# Minibinder mutations against dUTP diphosphatase

The target was dUTP diphosphatase from endosymbiont GvMRE of Glomus versiforme.

Target sequence: MISLETWRMIQDKQKELDQRIYQQAQVDWKWRSFANAKRLKLNILIEISEFANELKTFKIWHKKGEINQTKAQVELVDCLCFFLGLWNIYQIDFTNYQFFFPAEKKDFNDLLTQFFSQSEKLTILKKTRKLSKKAQQTYYDWLQIFSEITLKLQMNEKKLLDVYNKKNKINQQRVIRGY

Starting binder sequence: QRVNLSRYLPPAGIDRLRRRLARGDEIAARFLADAVSDIRVRLGLPPLTEEQKAEIRNAAPDRTFEVGLAFLQ

Here is the predicted structure of the unmutated complex.
């Protein structure tokens, strides 16, 4: 279970990092723009593909029990980083977010299919403004699937924070170095 | 005084958790152990040790929920 305090801390750290990257990149679009929202949504889909490739559960020749938990956890957090980019563009708040423990057991292929489907459903706007409640629900639904995946990867709050903080530190150092 | 778990988890999620615990679901037991540890920290108590988490995970399926809640006393 991930606390509201932890979600807000991760959100704020990711916003700080993303703003530093934006300032350095000298791109021709504004940080809170449709161009950036499209870019971030595509990055989420790409990172889910990298996560799926690390799990290998959809590959017919791959044997069960060969999942590298550590690499899978890192790839999963990369998905979260780009998702929080979109979240922060639309200034969504975690106050109304709730995790619902799932009624049914799901395998990784079911979870991956849902993760792709829910990522495609993330609402983005041509003119940046506050999302409607229905549009915000697409983001809460994404977090529901993400959180179900963390259960299957045995990622508790401490583990999620540890992985995120290591990733954020690496990315902050890349900004300082210029790469 | 009893800690109200519904302050930390949605009631429908608690019902689902209890049903899967009663079936001996290992993921449900691990979630409960971690959730109880997190709630303890929010209450200013020490987190559960790995031995205490194992006590919850290794409890009989019909007892696991109550064993977990006992750590919130």
């Amino acid at each position: 279970m991930i606390s509201l305090e932890t979600w807000r801390m991760i959100q704020d750290k990711q916003k700080e990092l993303d703003q530093r990257i934006y300032q350095q990149a000298q791109v021709d679009w504004k940080w809170r723009s449709f161009a950036n929202a499209k870019r971030l949504k595509l990055n989420i889909l790409i990172e889910i593909s990298e996560f799926a490739n690390e799990l290998k559960t959809f590959k017919i020749w791959h044997k069960k029990g060969e999942i590298n938990q550590t690499k899978a956890q890192v790839e999963l957090v990369d998905c979260l980083c780009f998702f929080l980019g979109l979240w922060n563009i639309y200034q969504i708040d975690f106050t109304n977010y709730q995790f619902f423990f799932p009624a049914e057991k799901k395998d990784f292929n079911d979870l991956l299919t849902q993760f792709f489907s829910q990522s495609e459903k993330l609402t983005i706007l041509k003119k940046t403004r506050k999302l409607s409640k229905k549009a915000q629900q697409t983001y809460y639904d994404w977090l529901q699937i993400f959180s179900e995946i963390t259960l299957k990867l045995q990622m508790n709050e401490k583990k999620l924070l540890d992985v995120y903080n290591k990733k954020n530190k690496i990315n902050q150092q890349r900004v300082i170095r210029g790469y | 005084q009893r800690v109200n778990l519904s302050r930390y988890l949605p009631p429908a999620g608690i019902d689902r958790l209890r049903r899967r615990l009663a079936r001996g679901d290992e993921i449900a037991a691990r979630f409960l152990a971690d959730a109880v540890s997190d709630i303890r920290v929010r209450l200013g108590l020490p987190p559960l040790t790995e031995e205490q988490k194992a006590e919850i995970r290794n409890a009989a399926p019909d007892r696991t929920f109550e064993v977990g809640l006992a750590f919130l006393q």

All structures and binding effects described here were computed with a model rather than measured.

## D15->E

In the D15->E variant, predicted recognition of the target was better. The mutation lengthened an acidic side chain in binder helix 1, but neither residue made steady contact with the target, so contacts did not explain the gain. Glutamate favors helices more than aspartate does and may have steadied this one. The variant became the current lead.

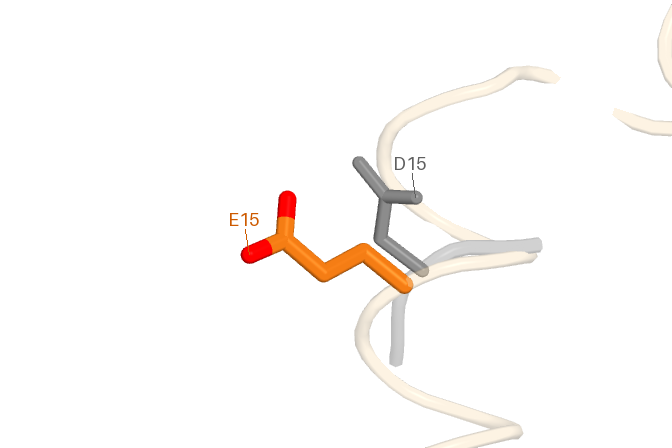
D15->E, with the old side chain in gray and the new one in orange; target residues, blue in other close-ups, are too distant to be drawn. Only one of the repeated predictions is pictured each time, with dashes for its possible hydrogen bonds; the discussion ignores those that don't recur across predictions.

## G13->I

In silico, G13->I was expected to lower affinity for the target. The glycine, in helix 1, had only grazed target F101, and with isoleucine the binder could not be placed reliably. A branched, wholly nonpolar side chain may have been a poor match for this edge of the target loop. The mutation was dropped.

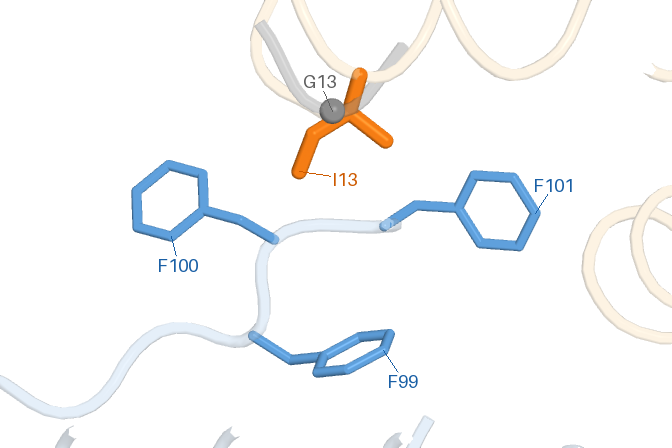
G13->I beside target F99, F100 and F101.

## Y8->R

Scoring Y8->R suggested poorer predicted binding. The tyrosine, in the loop before helix 1, had brushed target M1, whereas arginine packed against M1 and hydrogen-bonded to its backbone. Binder R42 also gained a salt bridge to target E5. However, binder R16 lost its packing on target P102, and binder I27 on target L151, which may have outweighed the gains. Y8 was retained.

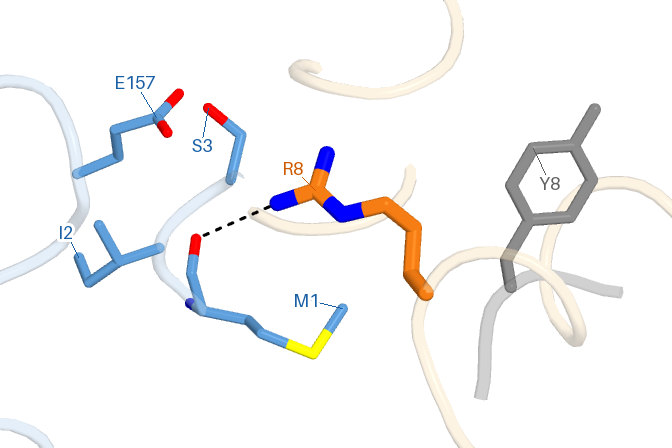
Y8->R with target M1, I2, S3 and E157.

## F31->V

In the F31->V variant, predicted recognition was far poorer. From helix 2, the phenylalanine had rested against target F99, F101 and L151, and without it no dependable binding pose emerged. Valine was probably too short to span this hydrophobic cluster. The current lead kept F31.

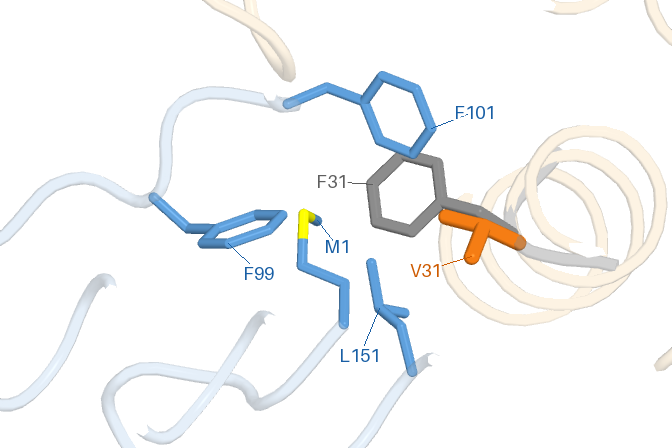
F31->V overlaid on the earlier design's pose, with target M1, F99, F101 and L151.

## L17->I, D25->S and F31->W

In silico, L17->I, D25->S and F31->W together were expected to lower affinity sharply. Binder L17 in helix 1 had packed against target F101, and D25 in the following loop had lightly touched target K105. The variant had no reliable pose. Tryptophan may have been too large for the space binder F31 filled among target F99, F101 and L151, although its effect was not isolated. None of the mutations was carried forward.

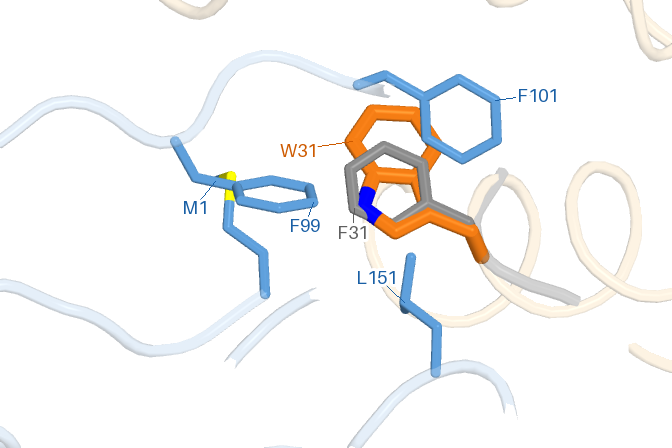
F31->W overlaid on the earlier design's pose, with target M1, F99, F101 and L151.

## I27->E

Scoring I27->E pointed to better predicted binding. In helix 2, glutamate kept the packing that isoleucine had made against target L151, and binder P10 gained contact with target F99. The acid may have suited the nearby target lysines K105 and K152, though no salt bridge appeared in this variant. It became the current lead.

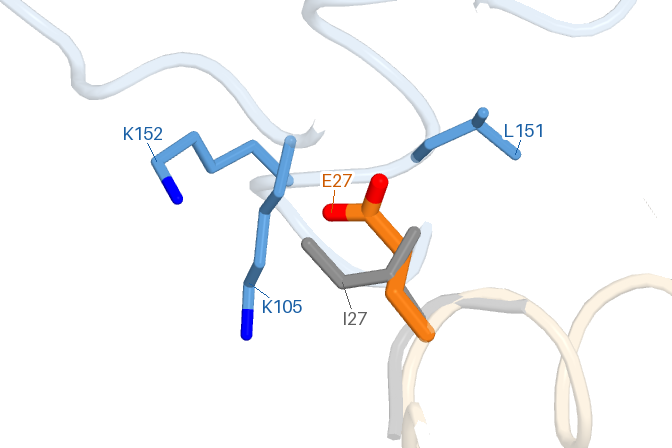
I27->E with target K105, L151 and K152.

## G13->N, L17->I and V41->A

In the variant carrying G13->N, L17->I and V41->A, modelled recognition improved. Where glycine had hardly reached the target, asparagine hydrogen-bonded to the backbone of target F99 and F101 and packed against F100 and F101. Binder position 17 stayed against target F101, and position 41 in helix 2 had no steady contact before or after. Binder R16 traded target P102 for F100, while binder P10 lost target F99 and F100.

An amide can pair with a loop's exposed backbone, making N13 a plausible contributor, but it was not tested alone. All three mutations entered the current lead.

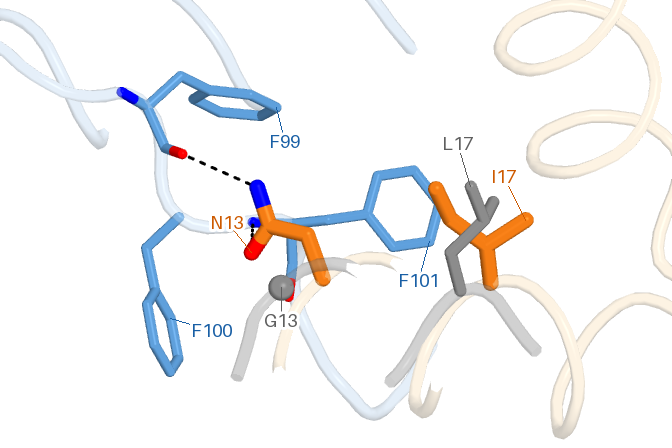
G13->N and L17->I beside target F99, F100 and F101.

## R20->L, D25->S and E26->Q

In silico, R20->L, D25->S and E26->Q gave a large drop in predicted affinity. Binder R20 in helix 1 had lain along target F101, A103 and K105 and hydrogen-bonded to the backbone of P102. Binder D25 and E26, where the loop met helix 2, had both skimmed target K105.

The variant could not be positioned with confidence. Leucine cannot make arginine's hydrogen bond, and removing two acids may have weakened attraction to the lysine, but these effects were not separated. The current lead was unchanged.

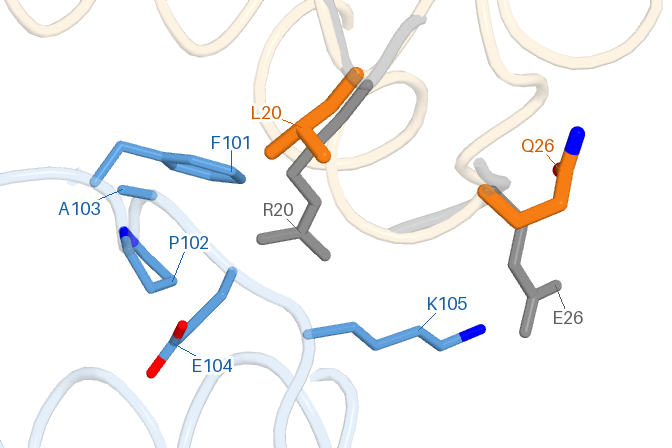
R20->L and E26->Q with target residues F101 through K105.

## N13->Q, R16->E and E55->R

Scoring N13->Q, R16->E and E55->R suggested much poorer predicted binding. Glutamine preserved the asparagine's contacts, and position 55 in helix 3 made no steady contact either way. In helix 1, E16 kept only target A103, losing arginine's packing on F100 and F101 and its hydrogen bond to the F101 backbone.

Binder R23 also lost a salt bridge to target E104 and binder R20 lost target A103, although binder E27 gained target K105. The contacts implicated position 16 without proving it responsible. The variant was set aside.

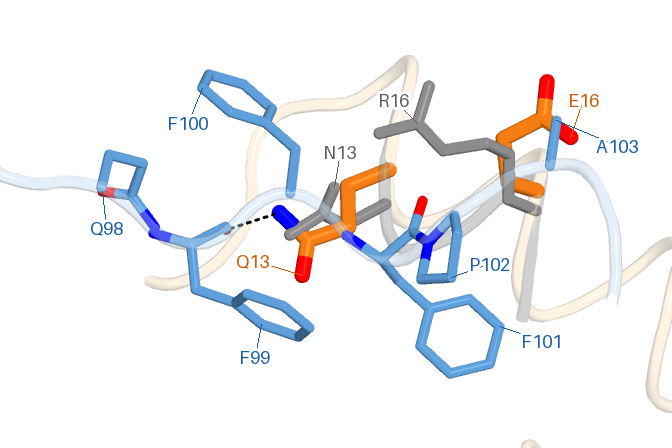
N13->Q and R16->E with target residues Q98 through A103.

## L21->A, R30->Y and D34->E

In the variant with L21->A, R30->Y and D34->E, predicted recognition was better. In helix 2, R30 had packed against target Q154 and hydrogen-bonded to the L151 backbone. Tyrosine packed against both residues and bonded to the backbone of target Q154 and N156. One turn along, E34 added a hydrogen bond to target N156, which the shorter aspartate had only rested against. Position 21 in helix 1 had no steady contact with either side chain.

Binder E27 gained packing on target K105, while binder R16 and R20 lost target F100 and A103, respectively. The aromatic ring and longer acid may together have fitted the target's Q154 to N156 loop more closely. All three mutations joined the current lead.

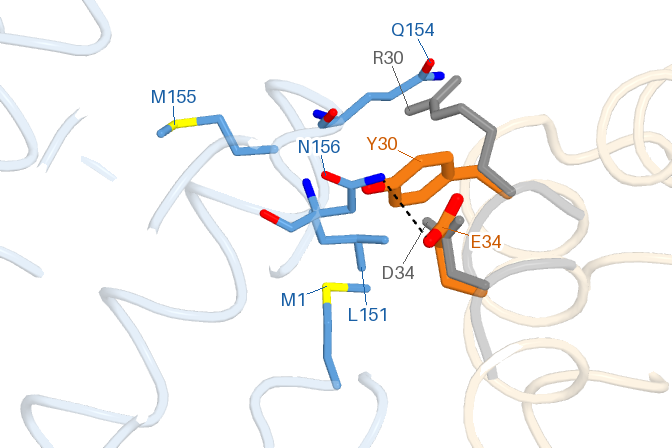
R30->Y and D34->E with target M1, L151, Q154, M155 and N156.

## R16->F, A28->P and Y30->N

In silico, R16->F, A28->P and Y30->N were expected to reduce affinity greatly. Binder R16 and A28 had both contacted target F101, and binder Y30 had engaged target L151, Q154 and N156. No trustworthy pose remained. Proline may have distorted helix 2, and asparagine lacked tyrosine's reach, but this variant alone could not apportion the loss. It was not kept.

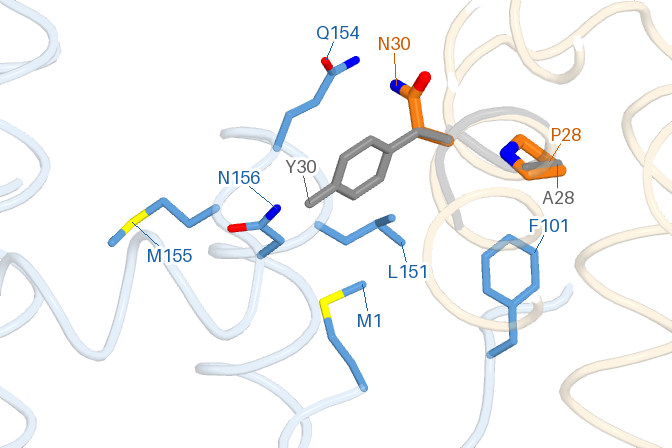
Y30->N and A28->P overlaid on the earlier design's pose, with target residues including F101, L151, Q154 and N156.

## R16->F

Scoring R16->F alone suggested essentially unchanged predicted binding. Phenylalanine gave up the hydrogen bond to the target F101 backbone but packed against F101, P102 and A103, which apparently compensated. Positive charge therefore seemed dispensable here, and the preceding loss more likely involved A28->P, Y30->N or both. The current lead kept R16.

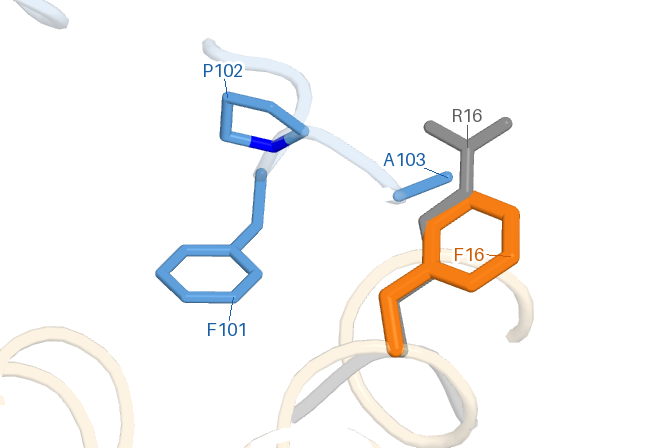
R16->F beside target F101, P102 and A103.

## V3->F, Y30->E and D38->R

In the variant combining V3->F, Y30->E and D38->R, modelled recognition was poorer. Position 3, in the binder's opening loop, had no steady contact before or after. In helix 2, R38 replaced an acid close to the like-charged target E157, packed against target M1 and hydrogen-bonded to its backbone. Binder E30, however, lost all of tyrosine's contacts, which may have cost more than R38 offered. The mutations were dropped.

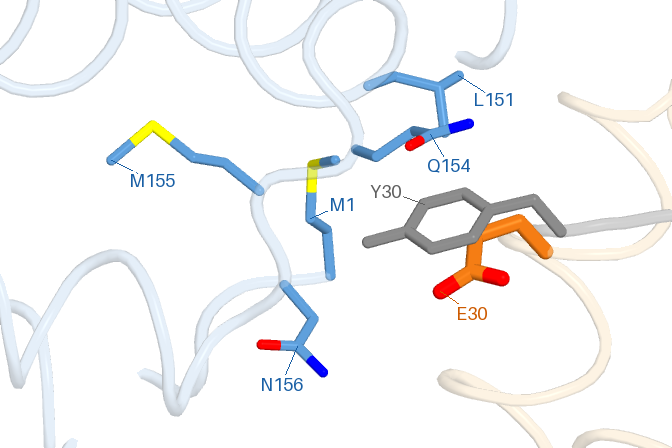
Y30->E with target M1, L151, Q154, M155 and N156.

## P10->Y

In silico, P10->Y lowered the expected affinity. Tyrosine kept proline's contact with target Q98 and added F100, so the contacts did not account for the decline. Proline's rigidity may have helped shape the binder loop leading into helix 1. P10 stayed.

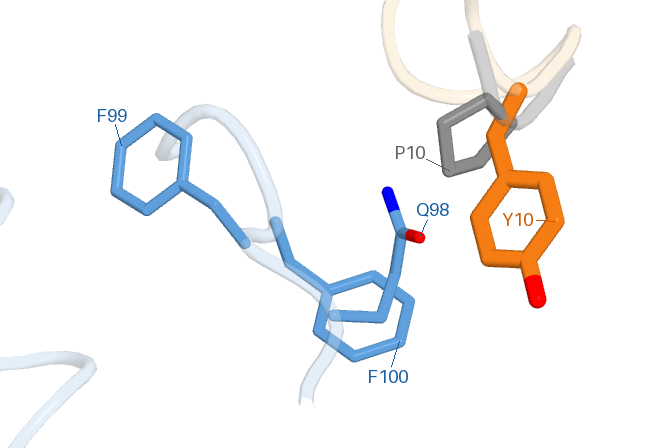
P10->Y with target Q98, F99 and F100.

## I17->V

Scoring I17->V suggested about the same predicted binding. The smaller valine still packed against target F101 from helix 1, and binder E27 gained contact with target K152. Isoleucine's extra carbon appeared to matter little. The current lead kept I17.

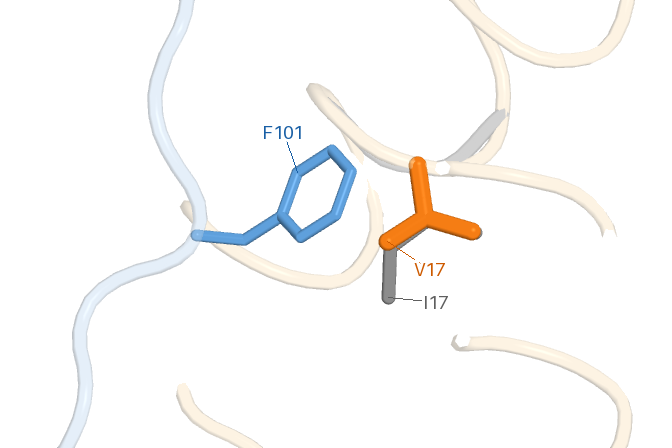
I17->V beside target F101.

## The final design and what the predictions favored

The best design carried G13->N, D15->E, L17->I, L21->A, I27->E, R30->Y, D34->E and V41->A. Its predicted binding was far better than that of the starting binder, and its interface was modelled with confidence.

Final binder sequence: QRVNLSRYLPPANIERIRRRAARGDEEAAYFLAEAVSDIRARLGLPPLTEEQKAEIRNAAPDRTFEVGLAFLQ

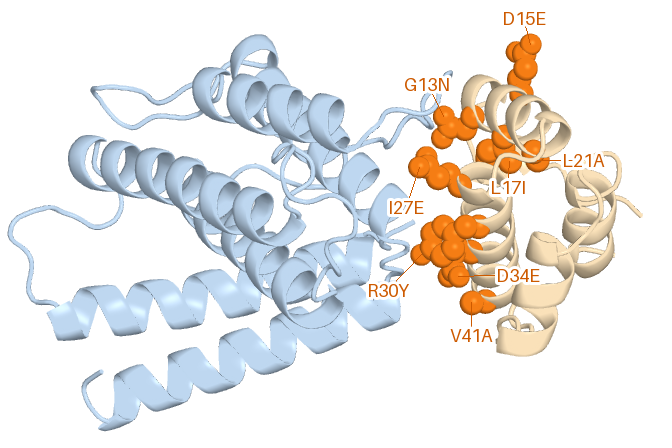
The final complex, with the target in pale blue, the binder in pale orange and side chains that differ from the start as orange spheres.

The predictions favored a hydrophobic center around target F101. Binder F31 contacted it along with target M1, F99 and L151, supported by a small A28 and an aliphatic residue at binder position 17. Along the target's F99 to P102 backbone, they favored hydrogen bonds from an amide at binder position 13 and arginine at 20. Position 16 accepted arginine or phenylalanine, both of which packed against target F101.

Near target Q154 and N156, the preferred binder pair was tyrosine at 30 and glutamate at 34. Complementary charges lined the final interface, with binder R23, E26 and E27 forming salt bridges to target E104, K105 and K152, respectively. Binder D38 remained close to the like charge of target E157, and its replacement was never tested alone.

The predictions argued against valine at binder position 31, isoleucine at 13, arginine at 8 and tyrosine at 10. With less certainty, because these came in combinations, they also disfavored tryptophan at 31, leucine at 20, glutamate at 16, proline at 28, and asparagine or glutamate at 30.